A phenylalanine on one of the target's helices sits at the heart of this site, a nonpolar ring among charged and polar side chains. The target is a nucleotidyltransferase from Pseudomonadota, and the binder is a 68-residue minibinder. Every structure and every verdict on binding here is computed, not measured.

Target sequence: MAQQERFLLALQHFDKALARLHEVLAEPTETAIVRDALIQRFEFTFEAAWKAAYRWLRARGNDVDEEAAAVIPEAFARRLIADEKGWGDMRRFRNKTSHTYDEALAMQVAAFVRQDSVRLFEALLATLRERSA

Starting binder: EEEEEGLSPAKRREYRALIALKRELQEIRKAAEGGDDPESNDVIDRMYSKVNRALFELDFQLDEEAEQ

That phenylalanine is the target's Phe44, flanked by Glu43 and Glu47. To one side lie the target's His13, Lys16 and Arg20; to the other, Thr97 and Ser98 lead into a loop at His99. The binder's second helix runs across the site, while its first reaches the loop. Each round mutates the current lead, initially the starting binder.

## Round 1

If E33R, Y48F, F56L and D63N are made, binding is predicted to be far poorer. No reliable pose emerges. The binder's Tyr48 loses the hydroxyl that bonds to the target's Glu43, and Asn63 lacks the charge that paired with the target's Arg20. The other mutations alter side chains resting on the target's Tyr101 and Phe44, so blame cannot be assigned.

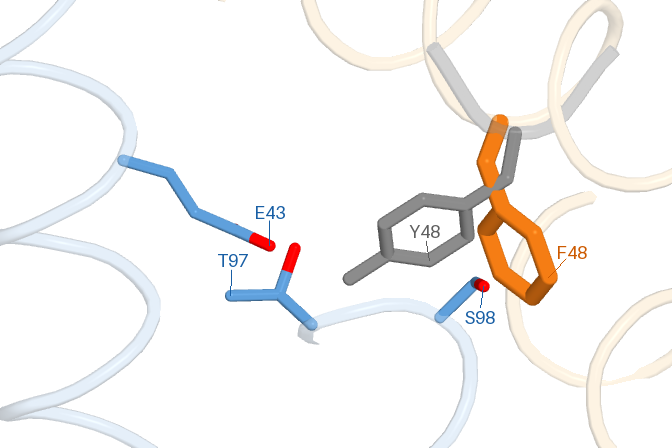
Y48F laid onto the earlier pose near the target's Glu43, Thr97 and Ser98, with the old side chain gray, the new one orange and target residues blue. Throughout, dashed lines are the polar contacts of just the one model drawn; the text follows the consensus of the predictions, so the two can differ.

## Round 2

Set against the current lead, K22N, Y48T, F60Q and E67V compute as far worse. The model cannot place this binder with confidence. Its Lys22 and Tyr48 both engaged the target's Glu43, and the shorter, neutral replacements probably cannot. The ring against the target's His13 and the charge paired with its Lys16 also go.

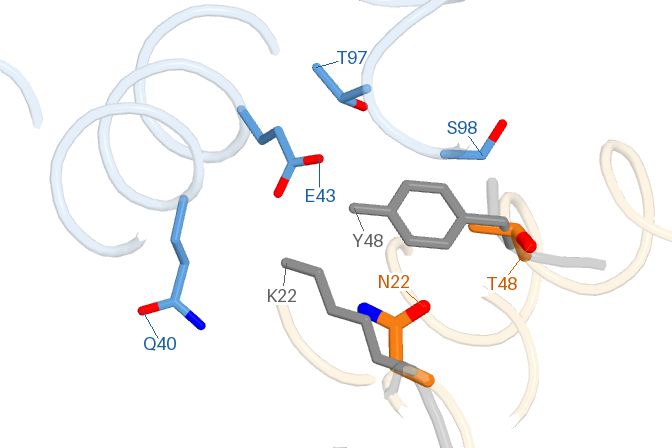
Y48T and K22N laid onto the earlier pose, with the target's Gln40, Glu43, Thr97 and Ser98.

## Round 3

Predicted affinity for the I19E, D45E, Y48F and E64P variant falls sharply. Again there is no dependable pose, and again the binder's Tyr48 hydroxyl is missing. However, Pro64 may disturb the second helix, and Glu45 lengthens a side chain that bonded to the target's Ser98.

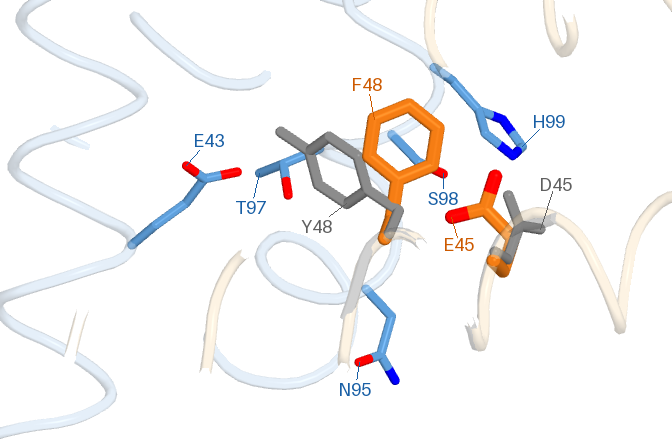
Y48F and D45E laid onto the earlier pose, near the target's Glu43, Asn95 and Ser98.

## Round 4

As for Y15M, R29S, N52W and R53Q, the binder is expected to hold the target far more loosely. Its placement is uncertain. Tryptophan may be too bulky where the binder's Asn52 bonded to the target's Glu43. Ser29 gives up arginine's reach toward the target's His99, and Gln53 cannot form the salt bridge to its Glu47.

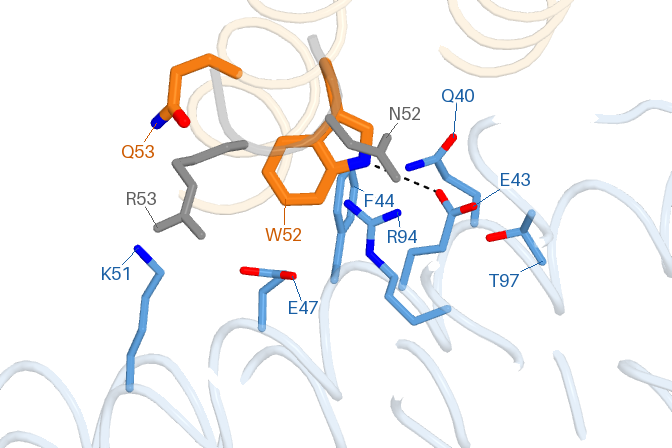
N52W and R53Q, with the target's Glu43, Phe44, Glu47 and Lys51.

## Round 5

Next come K50D, V51T, R53Y and F56L, giving a binder predicted to be tighter than the current lead. The binder's Arg53 paired with the target's Glu47 but sat near its positive Lys51. Tyr53 instead lies against the target's Glu47, Ala48 and Lys51 and hydrogen-bonds to His13. The binder's Leu56 keeps contact with the target's Phe44 and reaches Ala17.

Relief of charge repulsion and a smaller neighbor making room for tyrosine plausibly work together; F56L also appeared in round 1, without that tyrosine. The binder's Asp50 and Thr51 make little or no contact. All four mutations carry forward.

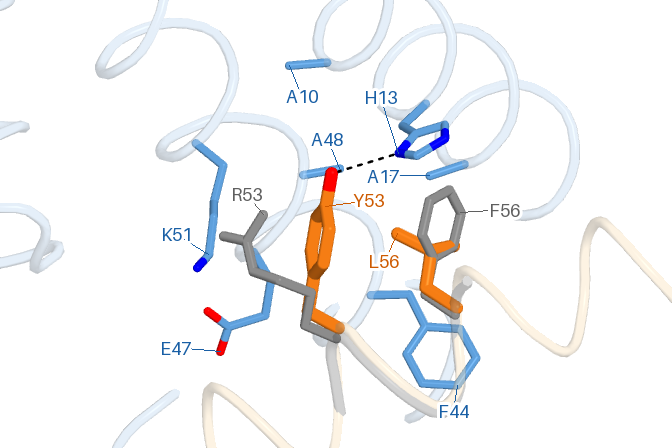
R53Y and F56L, with the old binder laid onto the new pose, among the target's His13, Ala17, Phe44, Glu47 and Lys51.

## Round 6

With R29Y, Y53R and L56G, binding is likely to be much poorer. No convincing complex forms in the model. The binder's Arg53 brings back the charge that sat near the target's Lys51, while Gly56 offers Phe44 no side chain and may loosen the helix. Tyr29 replaces an arginine bonded to the target's Asn95 and Ser98.

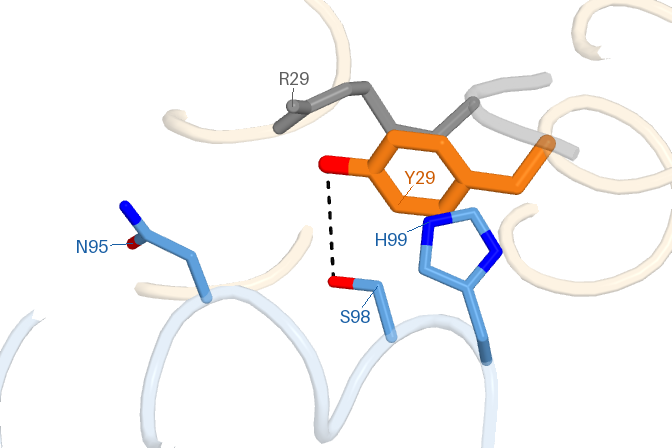
R29Y, with the target's Asn95, Ser98 and His99.

## Round 7

Relative to the current lead, R46F, Y53L and L56H compute as much worse. The pose is unresolved. The binder's Leu53 cannot hydrogen-bond to the target's His13, and His56 brings a polar ring to the nonpolar patch at the target's Ala17 and Phe44. The binder's Arg46 had no steady contact to lose.

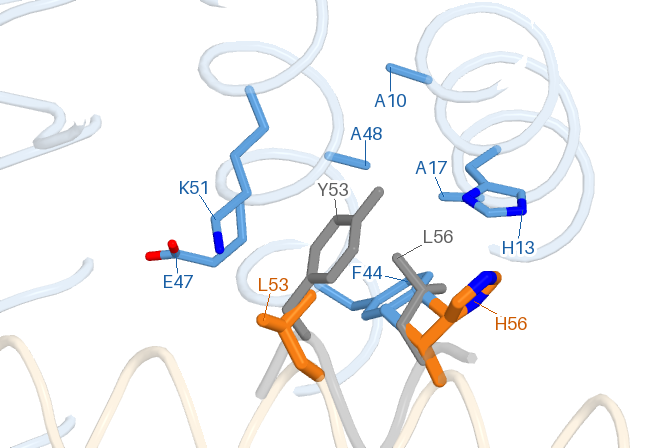
Y53L and L56H, with the target's His13, Ala17, Phe44 and Lys51.

## Round 8

Predicted affinity with E27V, D45N, L55N and D63F drops steeply. With no trustworthy pose, the likely costs must be inferred from the old contacts. The binder's Leu55 covered the target's Phe44, a job asparagine suits poorly, and Phe63 cannot replace the salt bridge to the target's Arg20.

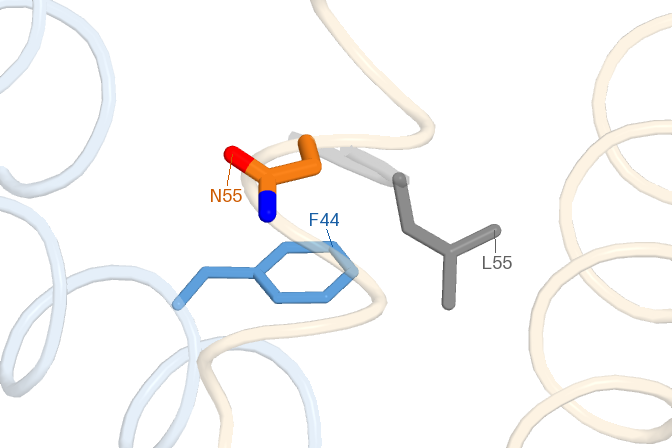
L55N laid onto the earlier pose beside the target's Phe44.

## Round 9

Turning to Q26Y, R29Y and F60L, the modelled binder holds the target far more loosely. The binder's Gln26 hydrogen-bonded to the target's Thr97 backbone and Thr100; Tyr26 merely rests on Ser98. The binder's Tyr29 makes no steady contact, Leu60 lets go of the target's Ala17, and the unchanged Tyr48 loses its hold on the target's Glu43. New polar contacts elsewhere apparently cannot compensate.

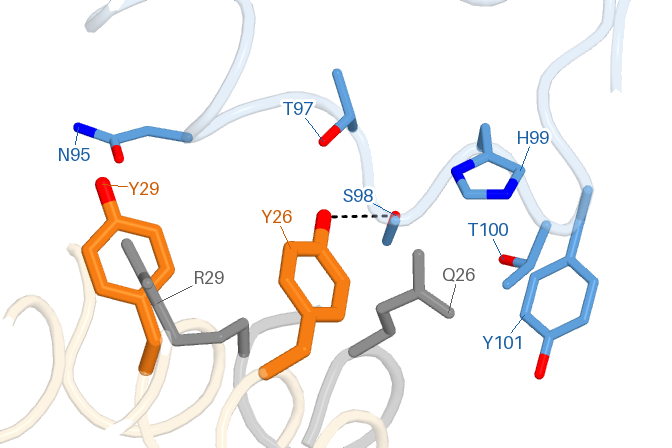
Q26Y and R29Y, with the target's Asn95, Thr97, Ser98, His99 and Thr100.

## Round 10

Here E57D, F60R and D63E yield a far looser predicted binder than the current lead. The binder's Phe60 lay across the target's His13, Lys16 and Ala17. Arg60 contacts only His13 and, despite hydrogen-bonding there, brings positive charge to an already basic patch, a likely cost. The shorter Asp57 only grazes the target's His13, while Glu63 keeps the salt bridge to Arg20.

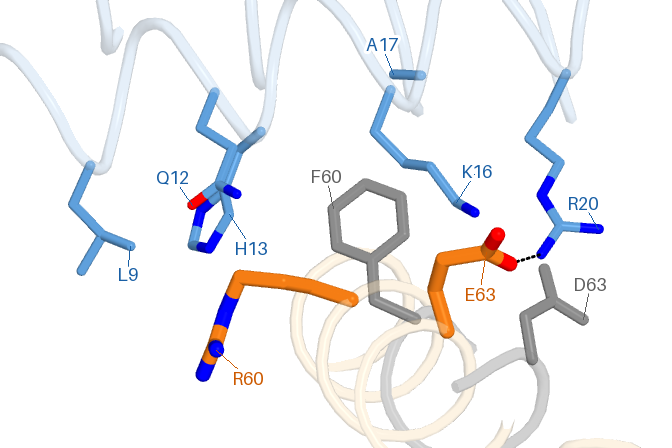
F60R and D63E, with the target's His13, Lys16, Ala17 and Arg20.

## Round 11

If R29K, Y53F and L56Y are made, binding is expected to be far poorer. The model settles on no firm pose. The binder's Phe53 lacks the hydroxyl for the target's His13, and Tyr56 may crowd the space by the target's Phe44 that leucine filled. Lys29 preserves the charge, but its effect cannot be separated here.

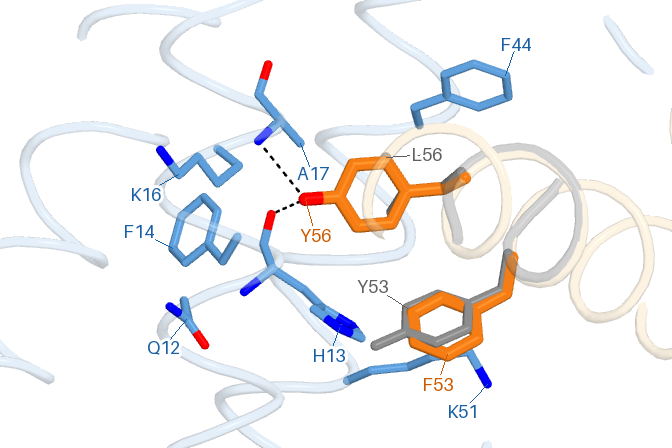
L56Y and Y53F, with the target's His13, Ala17, Phe44 and Lys51.

## Round 12

Compared with the current lead, L7V, K30S and D59E compute as better. The binder's Lys30 only leaned on the target's Thr100, whereas Ser30 hydrogen-bonds to both its side chain and backbone, a plausible source of the gain. The binder's Glu59 retains the salt bridges to the target's Arg20 and Arg41, and Val7 stays off the interface. The binder's Asn52 also gains a hydrogen bond to the target's Glu47. All three mutations carry forward.

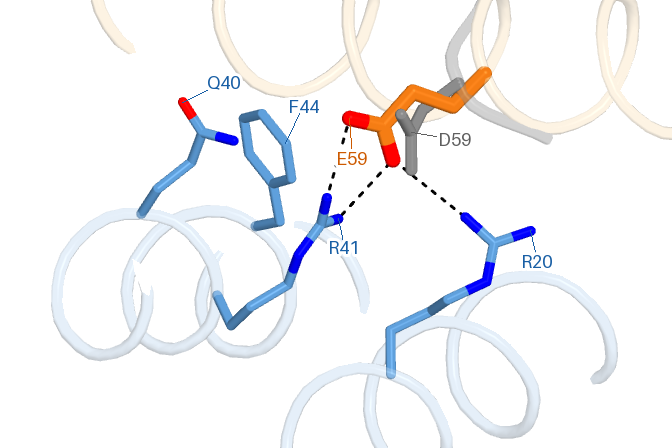
D59E, with the target's Arg20, Gln40, Arg41 and Phe44.

## Round 13

Predicted affinity for the R23A, L55I and L58V variant goes down. The binder's Ile55 still touches the target's Phe44, the other two positions make no steady contact, and Arg29 swaps hydrogen-bond partners. The contacts do not clearly explain the decline, though isoleucine and valine suit a helix less well than leucine.

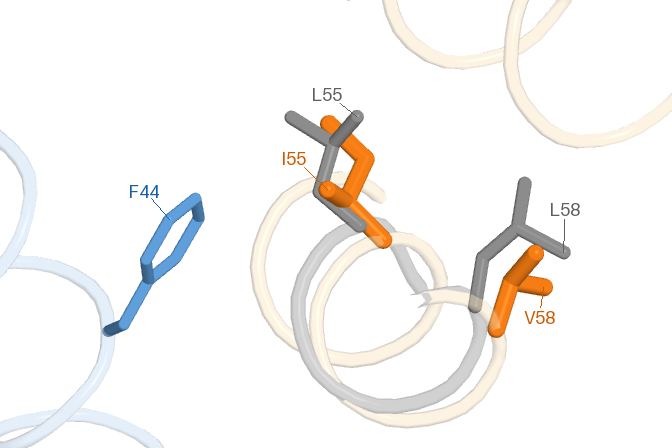
L55I and L58V, with the target's Phe44.

## Round 14

As for S30Y, D36N, R46E and Y48E, the predicted grip is far looser. The binder's Glu48 puts a negative charge beside the target's Glu43, where tyrosine offered a hydrogen bond and packing. Glu46 similarly confronts the target's Glu67. The binder's Tyr30 rests on the target's His99 and forfeits the bonds to Thr100, while Asn36 makes no steady contact.

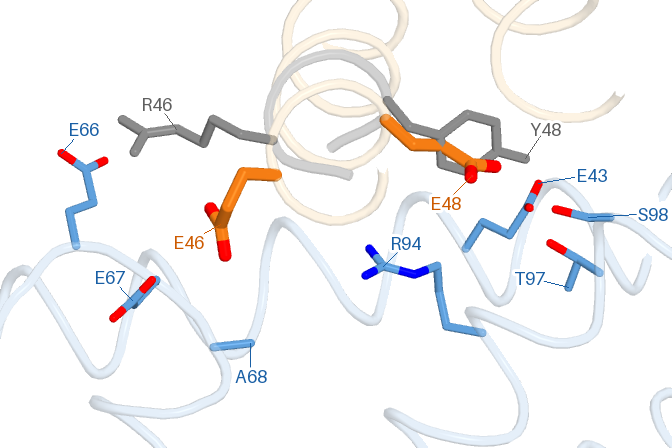
Y48E and R46E, with the target's Glu43, Glu67, Arg94 and Ser98.

## Round 15

This round tests S30Y, L55F and L56T, and the result is a much looser modelled binder than the current lead. The pose shifts. The binder's Phe55 and Thr56 both touch the target's Phe44, but Thr56 trades packing on Ala17 for a hydrogen bond to His13. Tyr30 again loses the target's Thr100. Contact with Phe44 alone seems insufficient.

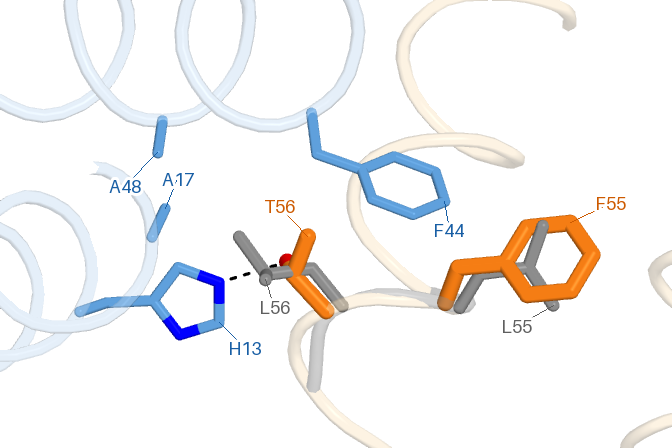
L56T and L55F, with the target's His13, Ala17, Phe44 and Ala48.

## Round 16

With R29Y, S30H, Y53F and E57W, binding is likely to be far poorer. The binder's Phe53 keeps only the target's Lys51, losing the His13 bond and packing on Glu47 and Ala48, which suggests the hydroxyl helps seat the ring. The binder's Tyr29 and His30 make no hydrogen bonds to the target. Trp57 adds contact with the target's Leu9, apparently too little to compensate.

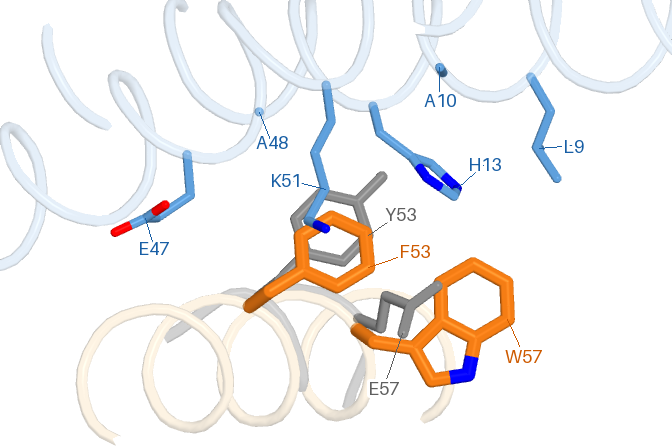
Y53F and E57W, with the target's Leu9, His13, Glu47, Ala48 and Lys51.

## Round 17

Against the current lead, R29Y, Y53R, A54E and F60L compute as worse. The binder's Arg53 again sits near the target's like-charged Lys51, without tyrosine's contacts, and Asn52 loses the target's Glu47. The binder's Tyr29 keeps its packing but not its hydrogen bonds, Leu60 still meets the target's His13 and Lys16, and Glu54 makes no steady contact.

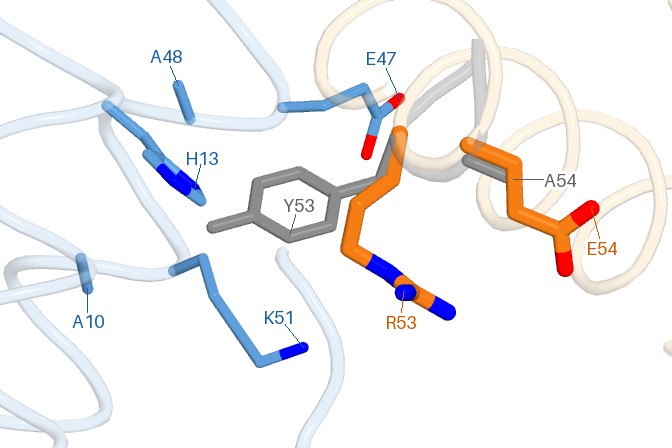
Y53R and A54E, with the target's His13, Glu47, Ala48 and Lys51.

## Round 18

Predicted affinity for the R29K, E39R, R46N and E57Q variant stays about the same. The binder's Lys29 packs on the target's Ser98 and His99 without arginine's hydrogen bonds, so those bonds look dispensable. Gln57 still lies on the target's His13, and the other two mutations make little or no contact. The current lead stays.

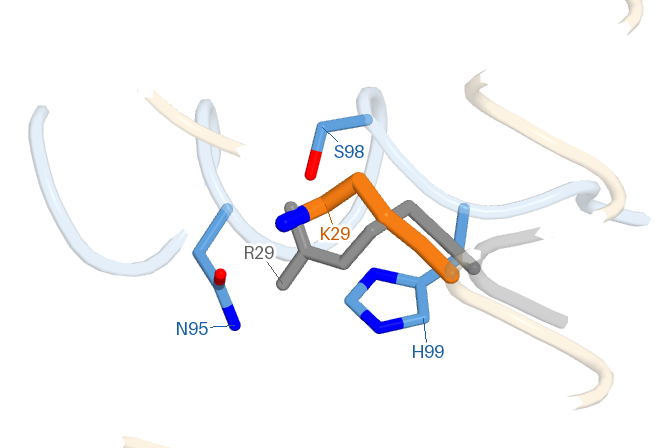
R29K, with the target's Asn95, Ser98 and His99.

## Round 19

Turning to I19L, R29T, P38A and F60Y, the binder is predicted to hold the target more loosely. Its short Thr29 retains the target's His99 but loses Asn95 and Ser98. Tyr60 adds a hydrogen bond to the target's Gln12, yet the binder's Leu56 comes off Phe44 and Asn52 loses its bond to Glu47. Those central losses may outweigh the gain at the edge. The binder's Leu19 and Ala38 only brush the target.

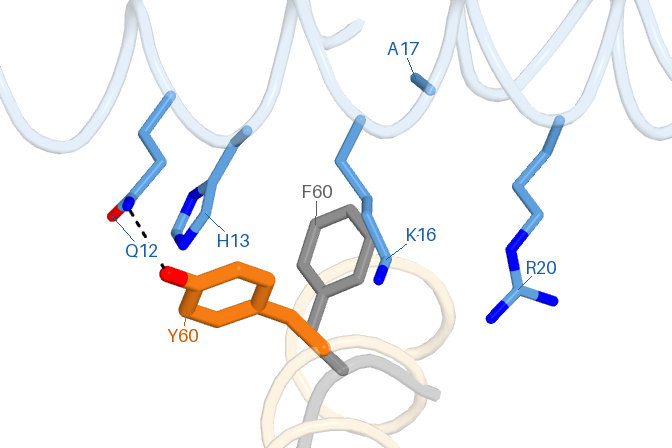
F60Y, with the target's Gln12, His13, Lys16, Ala17 and Arg20.

## The best design and its lessons

The best design is the round 12 lead, carrying L7V, K30S, K50D, V51T, R53Y, F56L and D59E. It is predicted to bind far better than the start, with a confidently modelled interface.

Final binder: EEEEEGVSPAKRREYRALIALKRELQEIRSAAEGGDDPESNDVIDRMYSDTNYALLELEFQLDEEAEQ

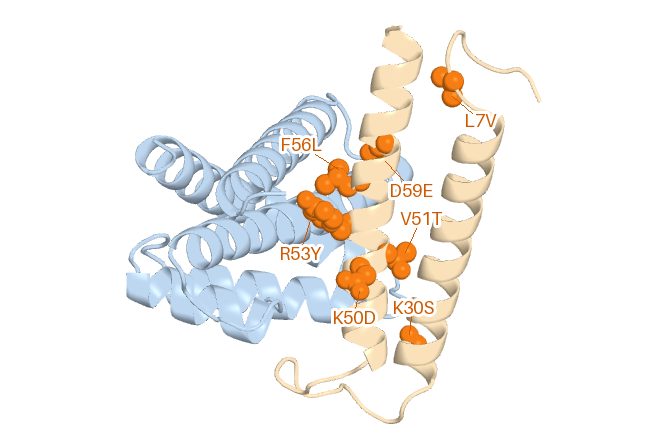
The whole final complex, with the target pale blue, the binder pale orange and side chains that differ from the start as orange spheres.

Mutations always came in groups, so each preference is an inference. At the center, the predictions favor leucines at binder positions 55 and 56 against the target's Phe44, flanked by tyrosines that both pack and hydrogen-bond: Tyr48 to the target's Glu43, and Tyr53 to its His13. The binder's Lys22 and Asn52 complement the target's Glu43 and Glu47.

On the basic flank, they favor the binder's Phe60 over the target's His13 and Lys16, with acidic side chains at 59 and 63 facing Arg20. Toward the target's loop, they favor the binder's Gln26, a long arginine or lysine at 29, and a small serine at 30 to bond with the target's Thr100.

They disfavor removing either tyrosine's hydroxyl, placing rings at binder positions 26, 29 or 30, and using polar or bulkier replacements for the central leucines. They also argue against acids beside the target's Glu43 and positive charges near its Lys16 or Lys51.